The target was FAD assembly factor SdhE from Candidatus Deianiraea vastatrix.

Target sequence: MDDKVKKLIYQSSHRGCKETDFLLTNFAQENCINMSERELKVYEEFLSENDWDIYNWIVTNSNYEERYSFIIRGIYNNINVQKL

Starting antibody Fv, with heavy (H:) and light (L:) chains each numbered sequentially: VH: DVQLQESGPSLVKPSQTLSLTCSVTGDSITSGIWSWIRKFPGNRLEYMGFVTSNGYTRYNPSLKSRISITRDTSKNQYYLDLNSVTTEDTATYYCANNVGTYWGQGTLVTVSA VL: DIVLTQSPATLSVTPGNSVSLSCRASQSIRSSLHWYQQKSHESPRLLIKYAKTLLSGIPSRFSGSGSGTDFTLSINSVETEDFGMYFCQQLYDLPLTFGGGTKLEIK

Here is the predicted structure of the unmutated complex.
């Protein structure tokens, strides 16, 4: 599991969009260690999505698959904290 | 099968506001990112900014407070307003879905006294 | 802003020959680069997304390569309909930016 978490954190920090780089790196570093096996699998599938789609879902908090909700809402809440 | 079509005036006087409409067919603007891009004489392209379905916008800093991009999801249209234009704003204006996947045909806007 | 430098500015080629067009970024953009073709009096046409992925309906003589800062669009056996302008666009950082273009013209 540690290797899986390390892989997902690496993928989260190596995106095709600078803003998703930042947002996903912070989310992954704070949350991946505490994800269940099921959540890690969903997160891995989420990381295969297009970066500008991910960006759109985050900034609108809408139009994403329900299974991604824990990711998008988590990032949305984290953005507000980081900007304080 | 997305189609985008720009409409608006072809001539605008300096200091006025340039206002354009993008009409979208074949897809709904209730999701995604909807862009304005312009091409100056001499083949220089500039990405102007975008609007999302819920009104979130990002603008090129070079345009700062002069630009406004809005949308009307009920009409499946989005809009460009560029304030205080000068002759340097003469360009062909394109609307595009996403960040440039499909483009409209473009409309030439000339800014001249 | 990320600057994209396209070279050469103009490339003259006889149909049937192959060409390569360069796009260089001022900093790494990973693979977040699109290639467009624009013919006279037409809108830009997306040819290649994310450096290497050819869009459906684009002839297989077009291909893209590169990552990081150096990118290449290759046209194998140029055809007469290929003449026109070619632009690269980076999608990595806002504001999104375009290269200055390469004009592909008949020799």

All structures and outcomes were computed predictions, and none was confirmed by experiment.

The first mutant, H:Ser53Gln in CDR-H2, scored above the starting design. Serine had only grazed target Asn63, whereas glutamine rested against it and hydrogen-bonded to target Asn56, Thr60 and Ser62. The longer amide side chain probably reached polar partners that serine could not. Elsewhere, the H:Thr30 backbone gained a hydrogen bond to target Asn63, and H:Val99 lost its contact with target Trp52. This mutant became the template.

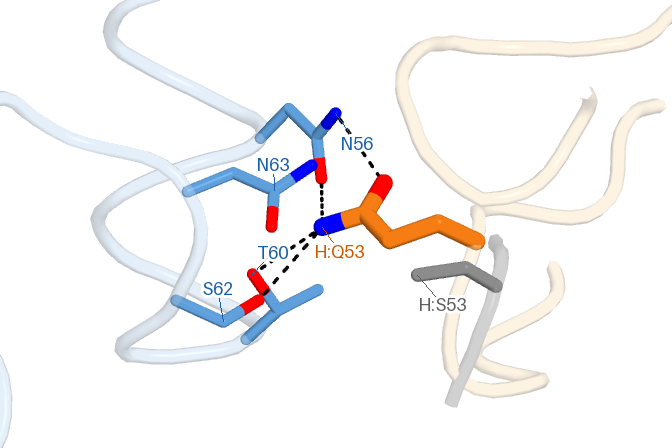
H:Ser53Gln is shown with the old side chain gray, the new one orange, and target Asn56, Thr60, Ser62 and Asn63 blue. Each close-up shows one of several predicted models, with close polar atoms joined by dashes; the text follows the consensus of the predictions, so the two can differ.

L:Leu91Phe in CDR-L3 was predicted to impair binding severely. Leucine had hydrogen-bonded to target Trp52 through its backbone, but the mutant could not be placed reliably on the target. Since phenylalanine has the same backbone, its larger ring may simply have lacked room.

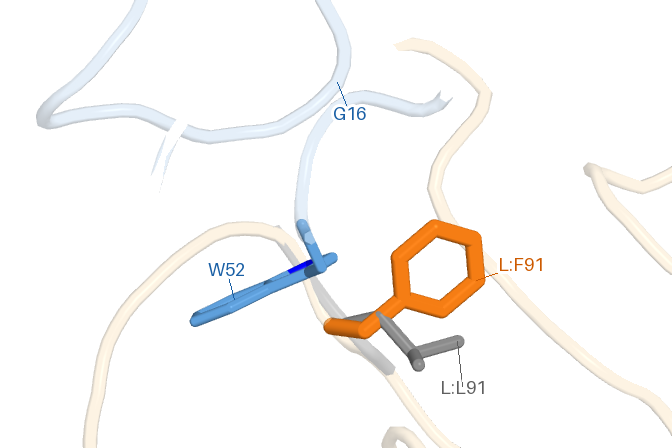
L:Leu91Phe is shown beside target Gly16 and Trp52.

With L:Tyr92Leu, at the next position, the modelled interaction became much weaker. Tyrosine had lain along target Gly16, Cys17 and Lys18, forming a backbone-to-backbone hydrogen bond with Lys18 and a further hydrogen bond to target Asp21. Leucine gave no dependable complex, perhaps because its branched side chain could not cover this stretch as a flat ring had.

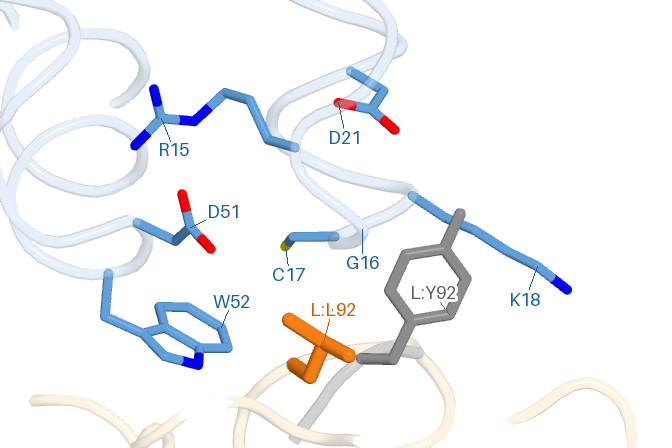
L:Tyr92Leu is shown with target Gly16, Cys17, Lys18 and Asp21.

H:Val99Ile in CDR-H3 was predicted to improve binding. Valine had no stable target contact in the template, while isoleucine, larger by one carbon, reached target Trp52. Restored hydrophobic packing against the indole was the likely benefit, and the mutation joined H:Ser53Gln in the template.

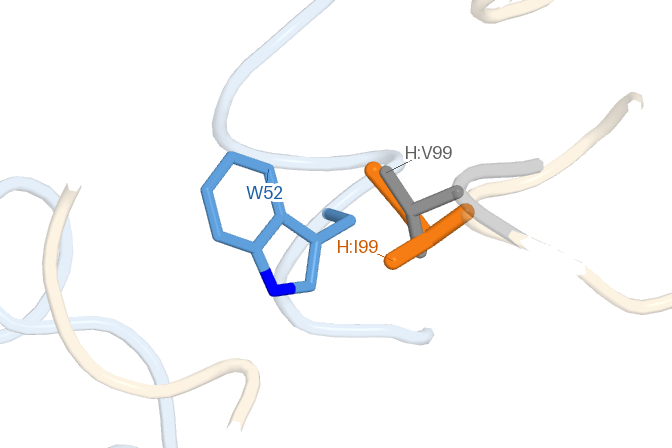
H:Val99Ile is shown beside target Trp52.

H:Tyr56Leu in CDR-H2 scored far below the new template. Tyrosine had hydrogen-bonded to target Tyr55 and pressed against both it and target Val59; leucine merely brushed Val59. Nearby contacts also shifted, with new backbone hydrogen bonds to target Asn56 but loss of H:Thr52 packing against target Asn56 and Thr60. The gains apparently could not make up for the missing ring and hydroxyl, so tyrosine stayed.

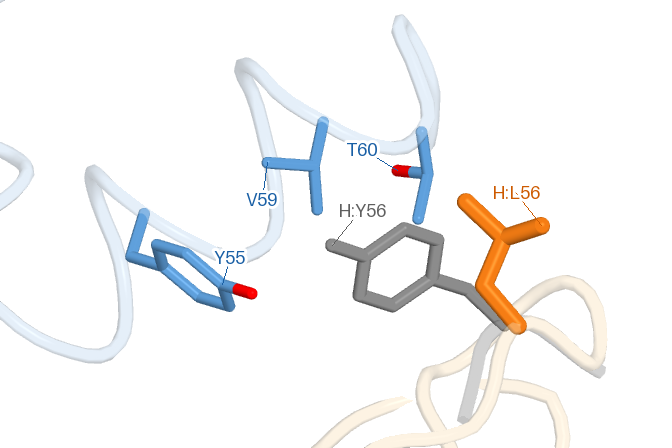
H:Tyr56Leu is shown with target Tyr55, Val59 and Thr60.

H:Ile33Phe in CDR-H1 left predicted binding essentially unchanged. The ring kept isoleucine's contacts with target Trp52 and Asn56 and added target Tyr55, while the H:Gly32 backbone gained a hydrogen bond to Asn56. Packing was lost between H:Thr52 and target Asn56 and between L:Ser32 and target Gly16, which may have cancelled the gains. The mutation was not adopted.

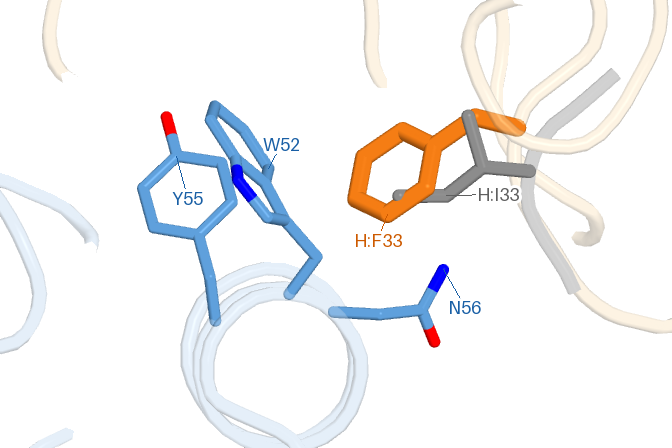
H:Ile33Phe is shown with target Trp52, Tyr55 and Asn56.

Combining H:Gly32Glu, H:Tyr56His and L:Tyr92Ile greatly weakened the modelled interaction. The glycine had lightly touched target Asn56, and the tyrosines had covered separate patches around target Tyr55 and Gly16. No reliable arrangement emerged, and the damage could not be assigned to any one mutation.

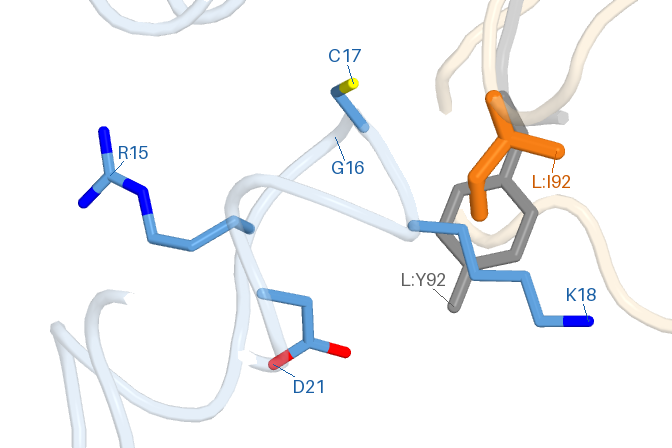
L:Tyr92Ile is overlaid on the template's pose, near target Gly16, Cys17 and Lys18.

H:Gly32Ser in CDR-H1 also scored far below the template. The mutant's position on the target was uncertain, and glycine's marginal contact with target Asn56 did not explain so large a loss. The loop may have needed glycine's small size or backbone freedom.

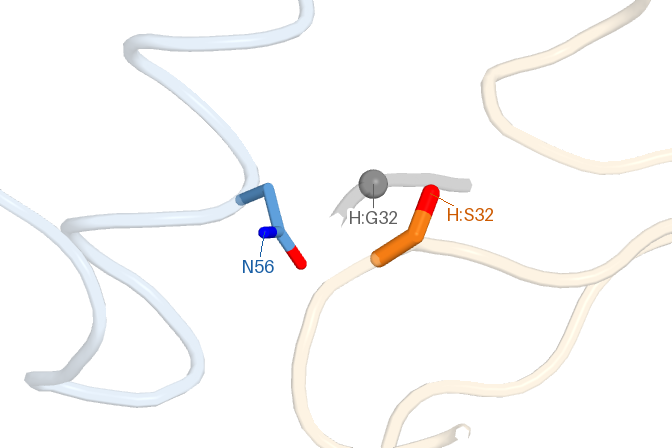
H:Gly32Ser is shown beside target Asn56.

L:Tyr92His was predicted to impair binding sharply. Tyrosine's fit along target Gly16 to Lys18 gave way to a poorly defined complex. A smaller, more polar ring seemed insufficient, suggesting that aromaticity alone did not satisfy this site.

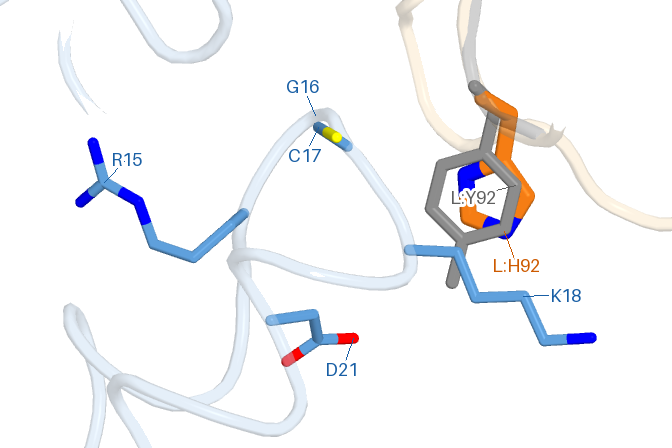
L:Tyr92His is overlaid on the template's pose, near target Gly16, Cys17 and Lys18.

The mutant carrying L:Ser32Lys, L:Tyr92Arg and L:Asp93Ser fell far below the template. It replaced a CDR-L1 serine hydrogen-bonded to the target Gly16 backbone, the tyrosine on the same loop, and an aspartate paired with target Lys18. No trustworthy complex resulted. Long, positive side chains near target Arg15 and Lys18 may have caused crowding or repulsion, although losing the tyrosine could have been enough.

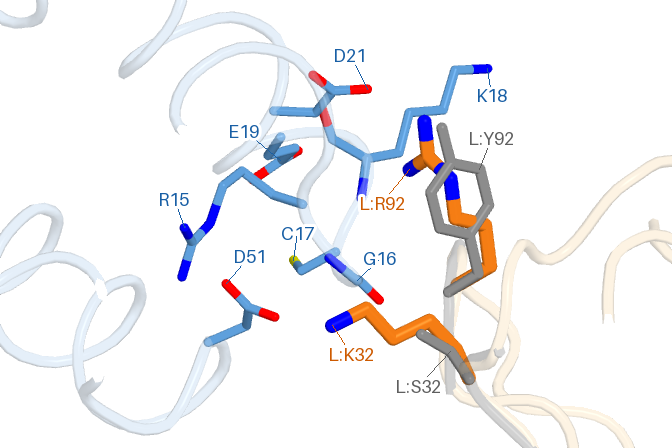
L:Tyr92Arg and L:Ser32Lys are overlaid on the template's pose, near target Arg15, Gly16, Lys18 and Asp21.

Together, H:Gln53Tyr, H:Arg58Glu and L:Tyr50Asn made the modelled interaction far weaker. In the template, H:Gln53 had supplied its polar network, H:Arg58 had formed a salt bridge with target Glu19 and a hydrogen bond to target Tyr55, and L:Tyr50 had hydrogen-bonded to target Asn50. The mutant had no clear binding mode. Charge reversal opposite target Glu19 was one plausible cause, but it was not tested alone.

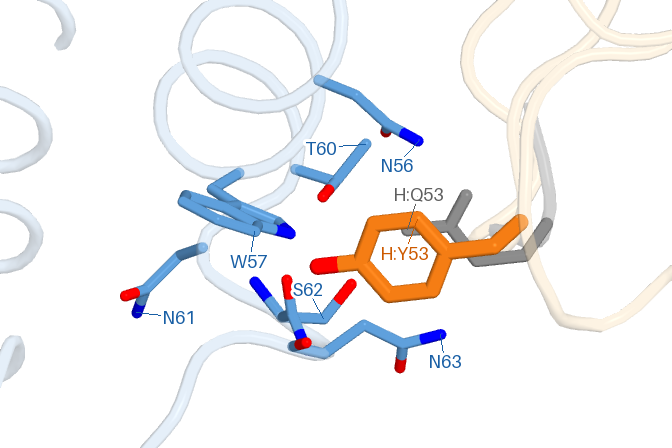
H:Gln53Tyr is overlaid on the template's pose, near target Asn56, Thr60, Ser62 and Asn63.

L:Asp93Ser alone scored about level with the template. Serine still lay against target Lys18 but could not form the salt bridge, which thus appeared dispensable. Small shifts elsewhere, including new packing of L:Leu94 against target Glu19, may have compensated. The template was left as it was.

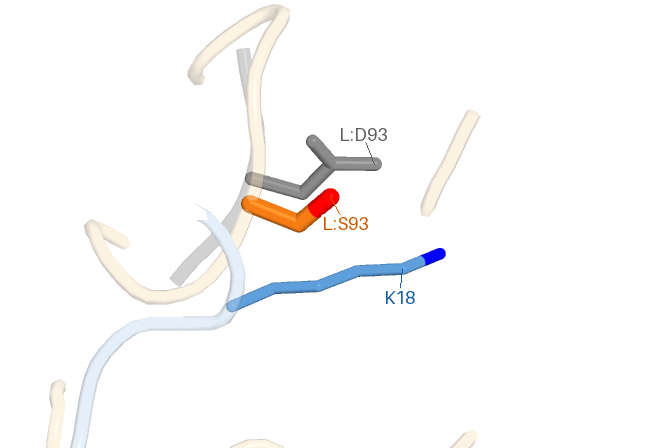
L:Asp93Ser is shown beside target Lys18.

For H:Phe50Thr in CDR-H2, predicted binding dropped steeply. Phenylalanine had leaned against target Tyr55, and with threonine the complex could not be modelled with confidence. The small polar residue may have left a gap beside that ring or deprived neighbouring binder residues of support.

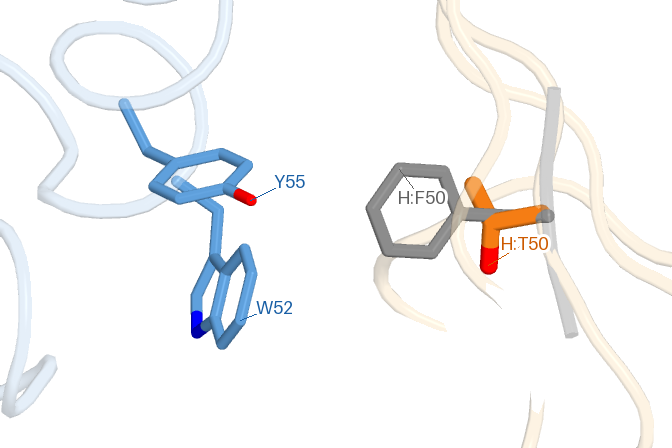
H:Phe50Thr is overlaid on the template's pose, near target Trp52 and Tyr55.

H:Ile33Leu made no appreciable difference to the modelled interaction. Leucine met target Trp52 and Asn56 as isoleucine had, with minor gains and losses nearby. The position seemed tolerant of different hydrophobic shapes, and the template was retained.

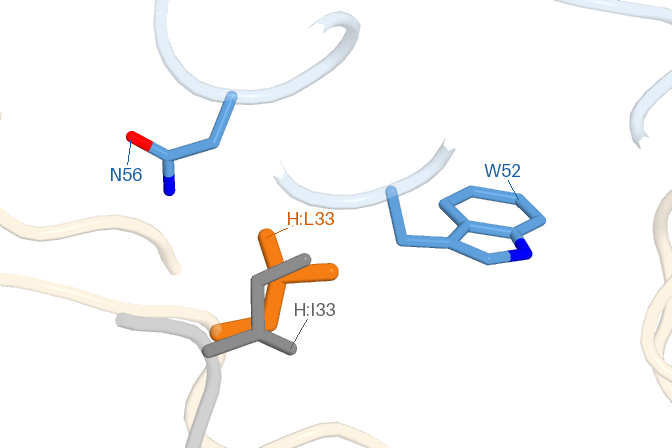
H:Ile33Leu is shown with target Trp52 and Asn56.

The combination of H:Ile33Phe, L:Arg30Lys and L:Asp93Ser was predicted to improve binding. Phenylalanine again added contact with target Tyr55, and serine again touched target Lys18 without a salt bridge. In CDR-L1, lysine kept arginine's hydrogen bond to the target Arg15 backbone but lost the salt bridge to target Asp21. The backbones of H:Gly32 and L:Leu94 gained hydrogen bonds to target Asn56 and Glu19, respectively. Because H:Ile33Phe and L:Asp93Ser had each been neutral alone, the gain could have come from the lysine or from the mutations acting together; the contacts did not settle which. All three were kept.

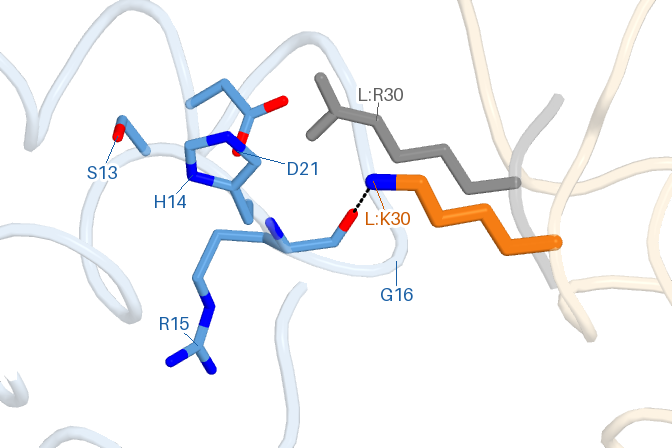
L:Arg30Lys is shown with target His14, Arg15, Gly16 and Asp21.

This mutant was the best design and scored far above the start, carrying H:Ile33Phe, H:Ser53Gln, H:Val99Ile, L:Arg30Lys and L:Asp93Ser.

Final sequence: VH: DVQLQESGPSLVKPSQTLSLTCSVTGDSITSGFWSWIRKFPGNRLEYMGFVTQNGYTRYNPSLKSRISITRDTSKNQYYLDLNSVTTEDTATYYCANNIGTYWGQGTLVTVSA VL: DIVLTQSPATLSVTPGNSVSLSCRASQSIKSSLHWYQQKSHESPRLLIKYAKTLLSGIPSRFSGSGSGTDFTLSINSVETEDFGMYFCQQLYSLPLTFGGGTKLEIK

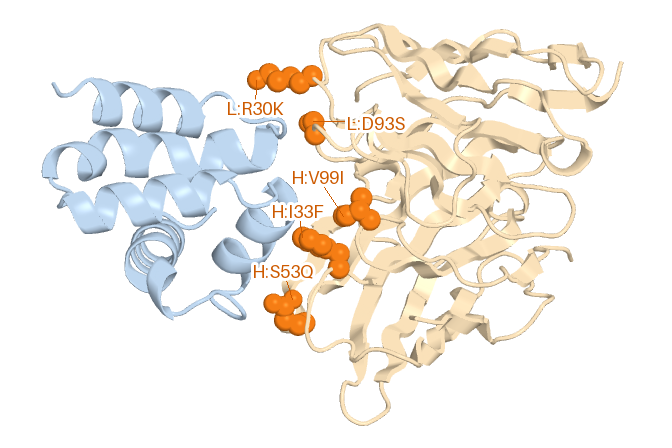
The final complex is shown with the target pale blue, the binder pale orange, and side chains that differ from the start as orange spheres.

Overall, the predictions favored aromatic and hydrophobic side chains around target Trp52, Tyr55 and Val59: tyrosine at H:56, phenylalanine at H:50, a sizeable nonpolar residue at H:33, and isoleucine over valine at H:99, although H:50 and H:99 made no steady target contact in the final model. The polar patch at target Asn56, Thr60 and Ser62 suited the reach and amide of glutamine at H:53. Target Gly16 to Lys18 was best covered by tyrosine at L:92, where every mutant with a replacement scored far lower.

The salt bridges from L:30 and L:93 could be given up, while the one from H:Arg58 to target Glu19 persisted in the best design. The predictions argued against shrinking the aromatic residues at H:50, H:56 and L:92, adding a side chain at H:Gly32, or placing a bulky ring at L:91.